# Mutating a nanobody against a GIY-YIG domain-containing protein

The target is a GIY-YIG domain-containing protein from the Parcubacteria group.

Target sequence: MYFVYIIRCSDDTLYTGITTDVERRFNEHKNGKGGHYTKSRKAVELLYTEKSPDRSSALKREAEIKSWSREEKLNLINKEEASKSVSEIGQDNQS

Starting nanobody, numbered sequentially along the chain: EVQLVESGGGLVQAGGSLRLSCVASGITIGDYLMAWYRQPPGNERDWVATILSSTTVYADSVKGRFTVSRDNAKNTLYLQMNSLEPEDTATYYCWDRKNRIWGQGTLVTVSS

The two are predicted to dock like this:
């Protein structure tokens, strides 16, 4: 199972990636161990995750999202959250 | 405890204006992603506007009429709503992405 994710970095840029483990990968980005981009631009906020059935699908989706403007990425986040909020009432998600 | 409390809703004539406030307690709202959503009577909750750092984005149906902003000194998120239409009638909710919490909502009714 793969995930496509979006994080906000310390320089206020948005970074898109894929992983099999979102929590591990986000912590790597927070600590500057997620690769060259986040070495100095550490993750400060996890904004978005979605499931993908396989690596090929995740890479295709990642490339699509990477091509989007900041506004388009935020639109995805906002629309997805509207549909999730109805089904996730009462969920504890503190970090 | 983290809480968001909306206020400023009410009855207004079409073409009118309202400003909604969302006061946060238990957190500093800072530059994190916050948003306004609305739920029209008998319908699903819809996204209205988002602020992340200095970036603001709006749903097409409100673009040019609504403005989201925040005042960190007052720990408050705002939604300025101008040129209101009957279709804007809804309960408006403030949302904090980081803590995944919602306010209680404030009702806006726009009469023709």
């Amino acid at each position: 199972m793969y995930f496509v994710y979006i994080i906000r970095c310390s320089d206020d840029t948005l970074y898109t990636g894929i992983t099999t483990d979102v929590e591990r990968r986000f912590n790597e980005h927070k600590n500057g161990k997620g690769g060259h981009y986040t070495k100095s631009r550490k993750a400060v906020e996890l904004l978005y995750t979605e499931k993908s059935p396989d690596r090929s699908s995740a890479l295709k989706r990642e490339a699509e999202i990477k091509s989007w403007s900041r506004e388009e990425k935020l639109n995805l986040i906002n629309k997805e959250e509207a549909s999730k909020s109805v089904s996730e009432i009462g969920q504890d998600n503190q970090s | 405890e983290v809480q968001l409390v909306e206020s400023g809703g009410g009855l207004v004539q079409a073409g009118g204006s309202l400003r909604l406030s969302c006061v946060a307690s238990g957190i500093t709202i800072g530059d994190y992603l916050m948003a306004w959503y609305r739920q029209p009577p008998g319908n699903e909750r819809d996204w209205v506007a988002t602020i992340l750092s200095s970036t603001t984005v709006y749903a097409d149906s409100v673009k040019g009429r609504f403005t989201v902003s925040r005042d960190n000194a007052k720990n408050t998120l705002y939604l300025q709503m101008n040129s209101l239409e009957p279709e804007d009638t809804a309960t408006y909710y403030c949302w904090d992405r980081k803590n995944r919490i919602w306010g209680q909502g404030t009702l806006v009714t726009v009469s023709s």

All structures and binding changes here are computational predictions, and none has been confirmed by measurement.

## Variant 1: T50L, R97L and R100K

For binding to the target, T50L, R97L and R100K together are predicted to be very harmful. The starting design remains the reference, meaning the best design so far.

In the reference, the binder's T50 (CDR2) hydrogen-bonds to target N78, and R97 (CDR3) to the backbone of target L47. Leucine side chains can make neither bond, while K100 keeps a positive charge that sat near target K84. The variant has no reliable pose, so these are only possible causes.

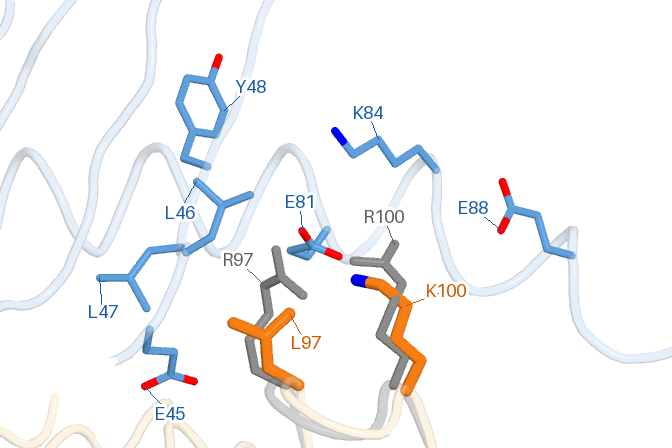
R97L and R100K near target L47, E81 and K84, with old side chains in gray, new ones in orange and target residues in blue. In every panel, a dashed line is a polar contact in that particular model; the discussion ignores those that don't recur across predictions.

## Variant 2: L33Y and T55A

In terms of binding, L33Y with T55A presumably makes the binder far inferior to the reference.

The binder's L33 (CDR1) rests against target L47 and bonds to target E45 through its backbone, while T55 (CDR2) hydrogen-bonds to target R70. Alanine gives up that hydroxyl, and a rigid tyrosine ring may not fit at 33, but the model cannot place this variant with confidence.

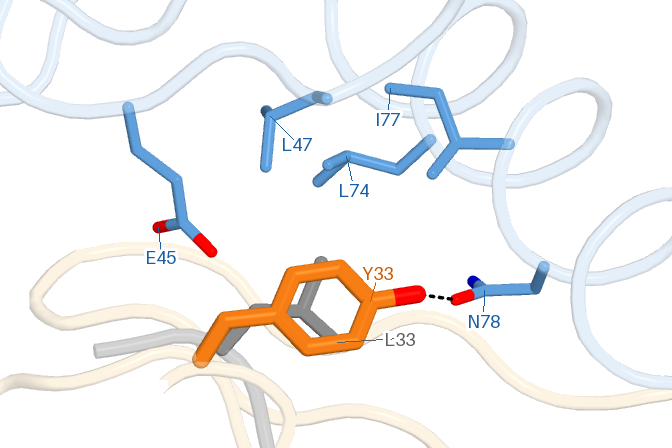
L33Y near target E45, L47 and I77.

## Variant 3: D31G and L52M

D31G with L52M is likely a setback for predicted binding.

Both original residues meet target R8: D31 (CDR1) through a salt bridge, and L52 (CDR2) by lying against it and target L74. Glycine cannot supply the charge, and methionine is longer and more flexible than leucine. With the new pose uncertain, either could be responsible.

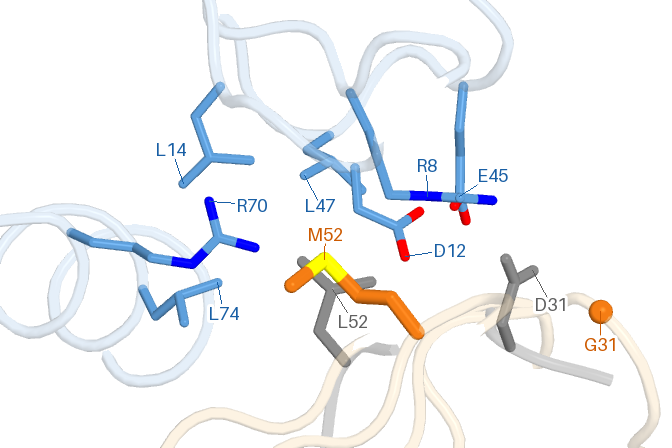
L52M and D31G near target R8, D12 and L74.

## Variant 4: T55E and R100I

With T55E and R100I, predicted binding comes out stronger, and this variant becomes the reference.

E55 turns the hydrogen bond with target R70 into a salt bridge. I100 removes the positive charge beside target K84 and settles against target S85. Both mutations make electrostatic sense, though their shares cannot be separated. Elsewhere, the binder's R45, W95 and R97 gain contacts along the target's E81–V86 stretch, while its V57 loses touch with target E71 and L74.

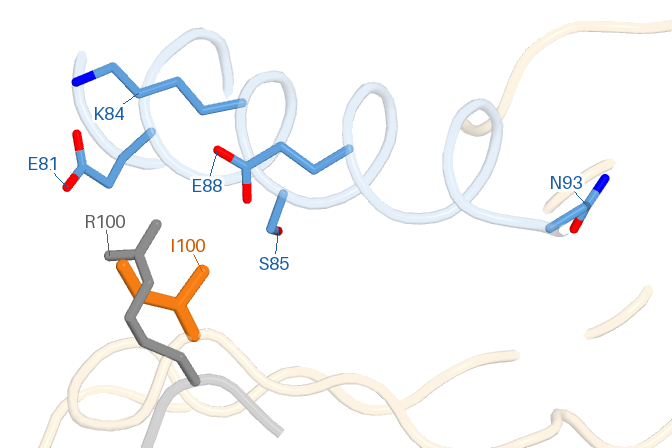
R100I near target K84, S85 and N93.

## Variant 5: T50Y, L52F and R97S

T50Y, L52F and R97S versus the reference: much weaker predicted binding.

The binder's R97 now bonds to the backbone of target L46 and L47 and forms a salt bridge with target E81, which serine cannot replicate. Meanwhile, aromatic rings replace the smaller T50, at target N78, and L52, at target R8 and L47. Crowding is plausible, but there is no dependable pose to check.

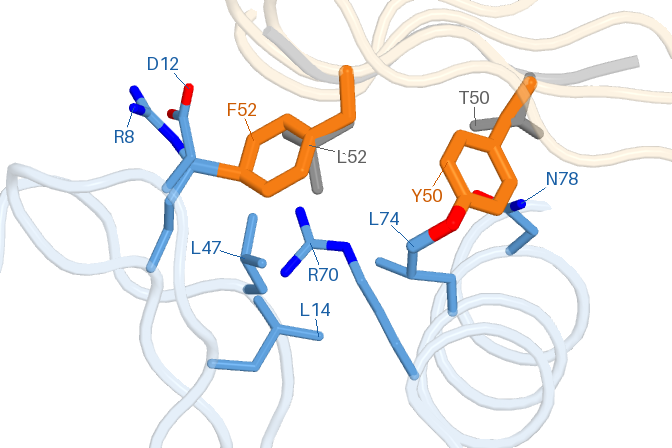
L52F and T50Y near target R8, L47 and N78.

## Variant 6: L33I and E55D

For binding, L33I with E55D is predicted to be strongly detrimental.

Both look conservative. However, aspartate is shorter than glutamate and may not reach target R70, and isoleucine branches closer to the backbone, which could disturb the fit against target E45 and L47. The modelled complex is too uncertain to tell.

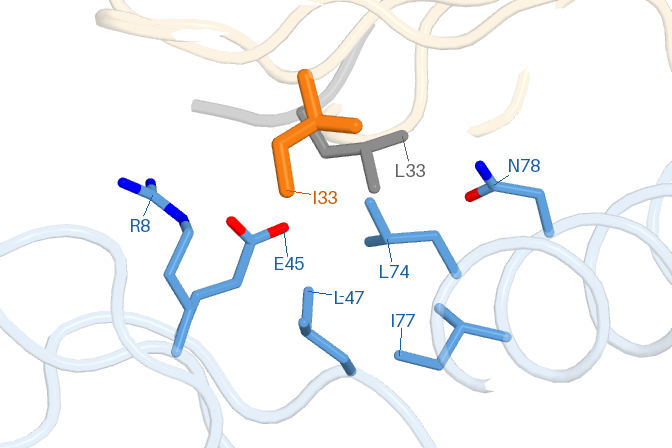
L33I near target E45 and L47.

## Variant 7: N99R

In terms of predicted binding, N99R leaves the binder on par with the reference, and it is not kept.

Neither asparagine nor arginine at this CDR3 position makes a steady contact with the target, which probably explains why the added charge matters so little.

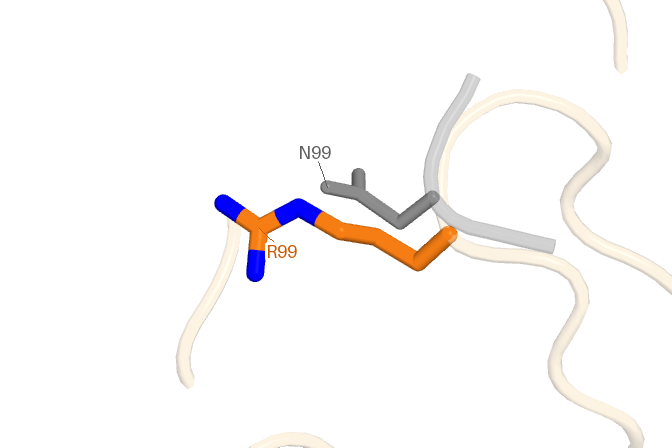
N99R, with no target residue close enough to draw.

## Variant 8: T50D and R97Y

T50D with R97Y is likely a major setback for predicted binding.

Tyrosine gives up the salt bridge from the binder's R97 to target E81 and probably its bonds to the target backbone. Aspartate puts a charge where neutral T50 met target N78. No trustworthy pose emerges to show which matters more.

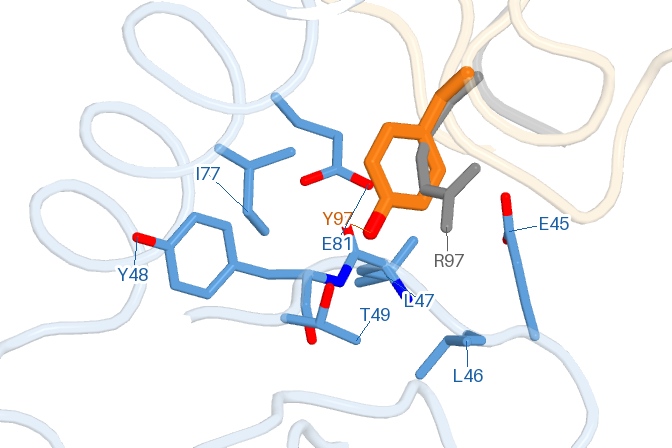
R97Y, laid onto the reference pose, near target L46, L47 and E81.

## Variant 9: I100F

With I100F, predicted binding comes out stronger, making this the new reference.

Isoleucine touched target S85, whereas phenylalanine lies against target E81 and I89. The broad ring presumably covers this surface better, enough to outweigh the contacts that the binder's R45 and W102 lose with target V86.

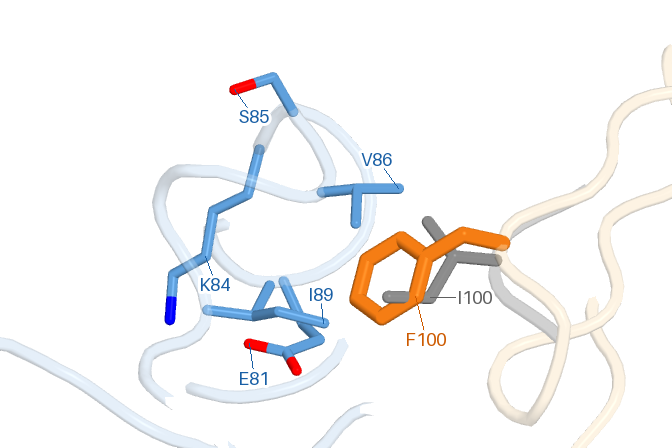
I100F near target E81, S85 and I89.

## Variant 10: L33R and R97N

L33R and R97N versus the reference: stronger predicted binding, so both are carried forward.

R33 keeps the backbone bond to target E45 and the contact with L47, then reaches on to touch I77 and hydrogen-bond to N78. Arginine suits such a spot, with a greasy stem and a polar tip. N97 gives up the salt bridge to target E81, but holds the L46 backbone and adds a hydrogen bond to E45.

The pose shifts, bringing the binder's Y32 onto target V44 and moving its Y37 from target A82 to E80. The gain belongs to the pair, as neither mutation is tested alone.

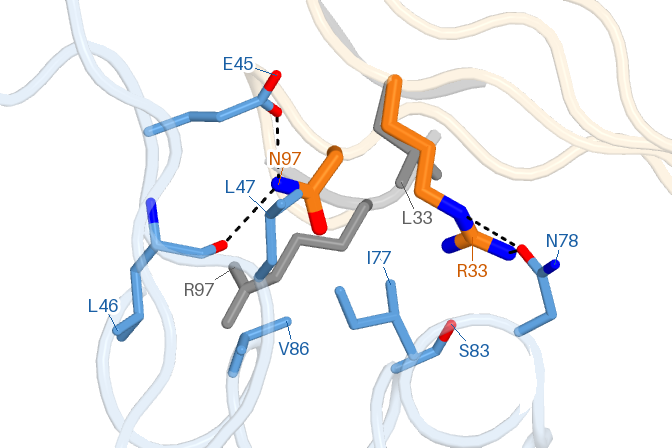
R97N and L33R near target E45, L46, I77 and N78.

## Variant 11: D31R, R33K and W95R

For binding, D31R, R33K and W95R together are predicted to be harmful.

R31 keeps a backbone bond to target R8 but loses the salt bridge. K33 no longer reaches target I77 or N78. In CDR3, R95 trades tryptophan's contacts with target S83 and V86 for a salt bridge to E81. The pose shifts and the binder's Y32 lets go of target V44, so the new ion pair apparently cannot cover the losses.

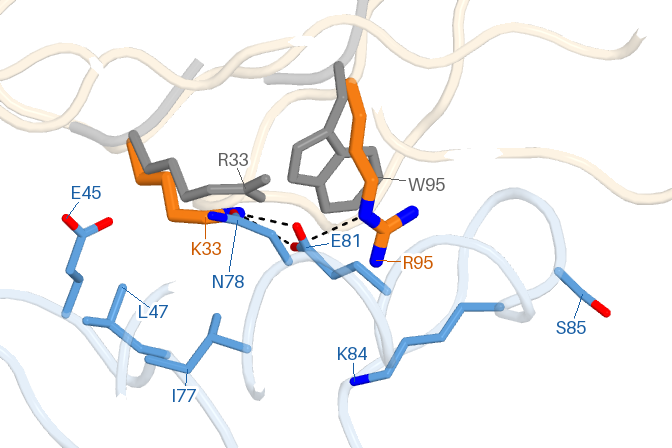
R33K and W95R near target L47, N78 and E81.

## Variant 12: R33S and V57I

In terms of binding, R33S with V57I presumably makes the binder far inferior to the reference.

S33 hydrogen-bonds to target E45 but is too short for L47, I77 and N78. In CDR2, I57 sits more firmly against target L74, which valine only grazed. The pose shifts, and the binder's Y37 loses target E80 and S83. Losing arginine's reach seems the likelier cause, though it is not isolated.

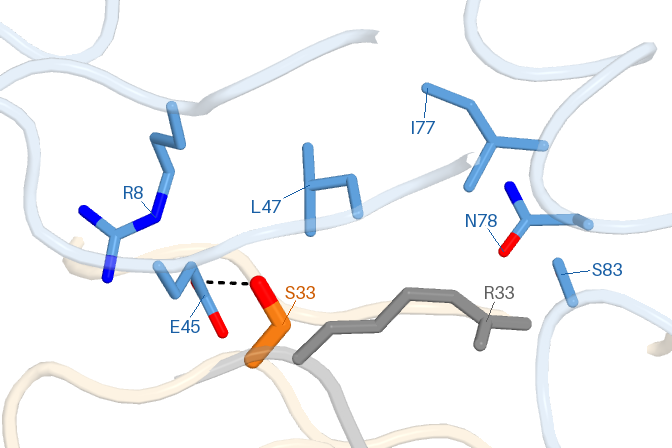
R33S near target E45, L47 and N78.

## Variant 13: L52Y

L52Y is likely a large setback for predicted binding.

The binder's L52 lies against target R8, and with tyrosine there the model finds no convincing pose. This single mutation suggests the site has little room for a ring, which also fits the result of the variant containing L52F.

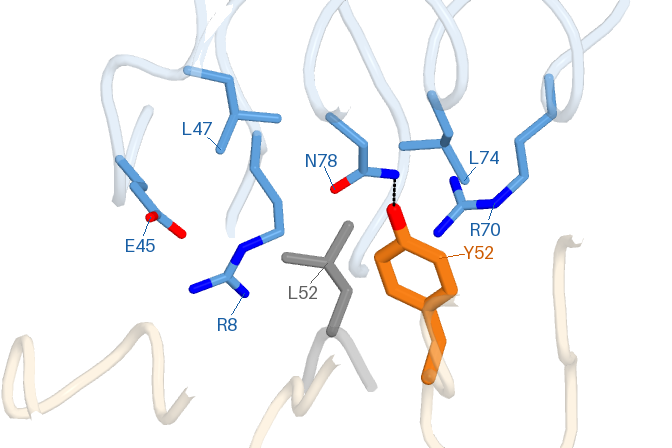
L52Y near target R8, L47 and L74.

## Variant 14: F100Y

With F100Y, predicted binding comes out weaker than for the reference.

The binder's F100 now lies along target V86, S87 and G90. Tyrosine adds only a hydroxyl, yet it leaves that patch for target D92. The pose shifts too, and framework residues Y37 and R45 lose target E80. The cost may come from this rearrangement more than from the hydroxyl itself.

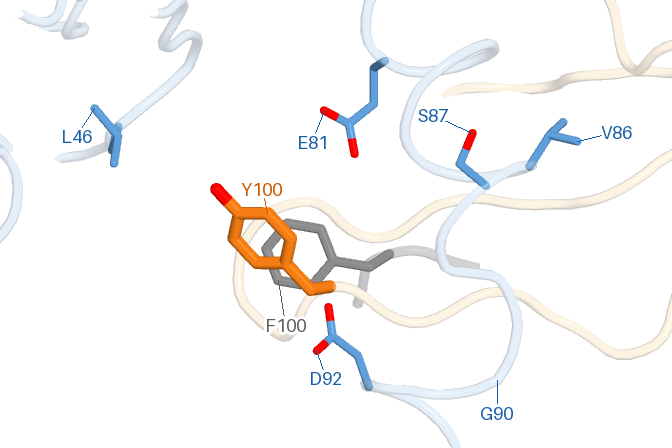
F100Y near target V86, S87, G90 and D92.

## Variant 15: R33K and F100P

R33K and F100P versus the reference: weaker predicted binding.

K33 finds a salt bridge with target E81 but again misses I77 and N78. P100 only brushes target I89, abandoning the patch the ring covered. In the shifted pose, the binder's Y37 swaps target E80 and S83 for E81 and A82. Keeping a positive charge at 33 does not appear sufficient here.

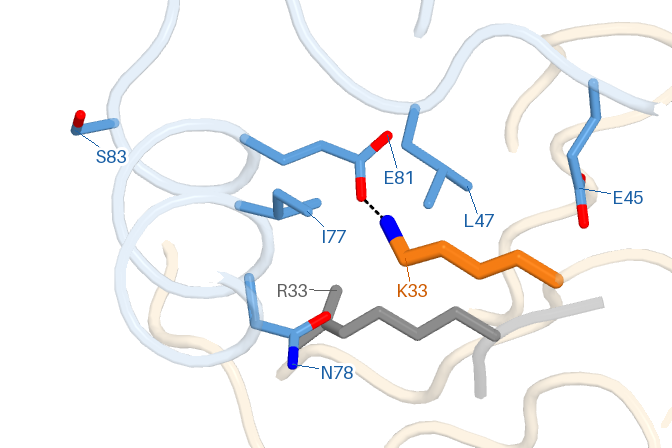
R33K near target I77, N78 and E81.

## Variant 16: Y32M, L52T and S53A

For binding, Y32M, L52T and S53A together are predicted to be very damaging.

The binder's Y32 lies against target V44 and E45 and hydrogen-bonds to the V44 backbone, while S53 (CDR2) hydrogen-bonds to target D12. Both lose their hydroxyls, and T52 offers target R8 less nonpolar surface. Without a reliable pose, the causes stay entangled.

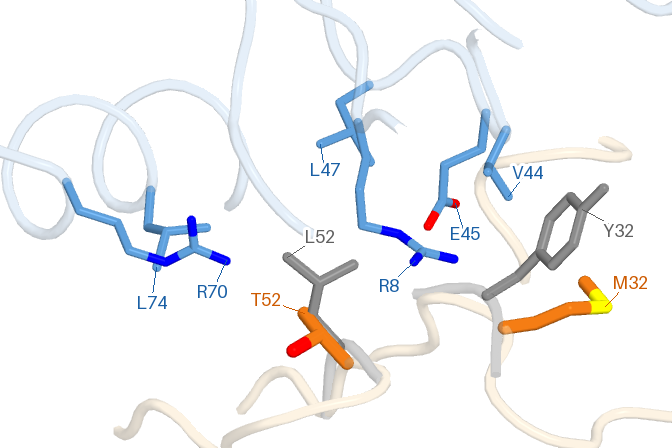
L52T and Y32M, laid onto the reference pose, near target R8, V44 and E45.

## Variant 17: L52I, N99R and F100Y

In terms of binding, L52I, N99R and F100Y presumably make the binder superior to the reference, and all three are kept.

I52 holds target R8 and adds a contact with L47. R99 still has no steady partner. This time Y100 stays on target V86, S87 and G90, just as phenylalanine did. Since F100Y alone scored as a loss and N99R was neutral in an earlier design, L52I is a tempting explanation, but the mutations may depend on each other.

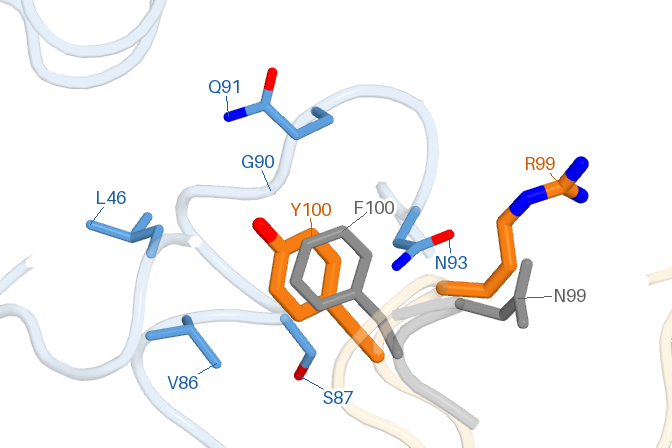
F100Y and N99R near target V86, S87 and G90.

## Variant 18: Y32K and S53N

Y32K with S53N is likely a severe setback for predicted binding.

Lysine could in principle pair with target E45, but it lacks the ring that lay against V44. Asparagine can hydrogen-bond, but may be too large for serine's place at target D12. The pose is too uncertain to test either idea.

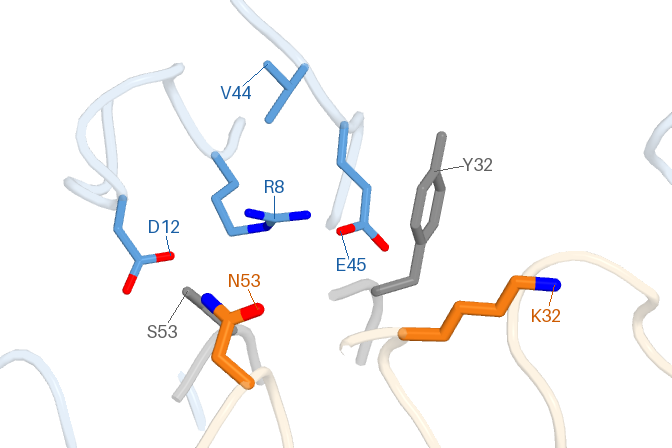
Y32K and S53N near target D12, V44 and E45.

## Variant 19: Y32R and S53E

With Y32R and S53E, predicted binding comes out far weaker than for the reference.

Arginine also gives up the ring at target V44, and glutamate brings a negative charge toward the acidic target D12. Repulsion is a reasonable guess, although no dependable pose supports it.

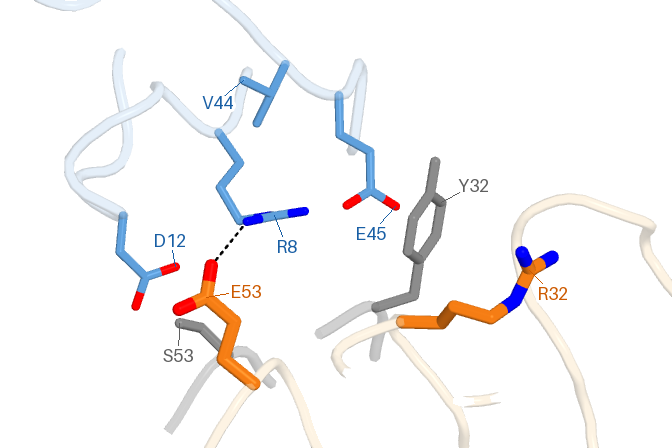
Y32R and S53E near target D12, V44 and E45.

## The best design

Variant 17 is the best overall, carrying L33R, L52I, T55E, R97N, N99R and R100Y. It has a confidently modelled interface and is predicted to bind far better than the starting nanobody.

Final sequence: EVQLVESGGGLVQAGGSLRLSCVASGITIGDYRMAWYRQPPGNERDWVATIISSETVYADSVKGRFTVSRDNAKNTLYLQMNSLEPEDTATYYCWDNKRYIWGQGTLVTVSS

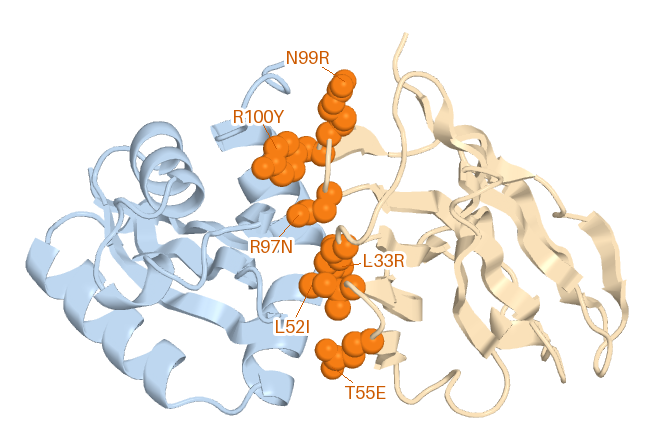
The final complex, with the target in pale blue, the binder in pale orange and side chains that differ from the start as orange spheres.

## What this target wants

Along the target's V44–L47 strand, the predictions favor hydrogen bonding backed by close packing: the binder's Y32 at V44, N97 at E45 and L46, and a long R33 that spans from L47 to I77, N78 and S83.

The target's charged residues favor acids at binder positions 31 and 55, with aspartate facing R8 and glutamate facing R70. Between them, the predictions prefer isoleucine or leucine at 52, with small hydroxyl residues at 53 and 50 for target D12 and N78.

The target's N78–G90 stretch is met largely by aromatics: framework Y37, W47 and W102, plus W95 and a ring at 100. Tyrosine at 100 depends on context, and position 99 makes no steady contact. Framework R45 adds a salt bridge to target E80.

The clearest thing to avoid is a bulky ring at 52. The predictions also disfavor variants that shorten R33 or E55, remove the acid at 31, or replace Y32, T50 or S53, though that evidence comes from combined mutations. Finally, a new salt bridge to target E81 does not rescue predicted binding when the surrounding fit is lost.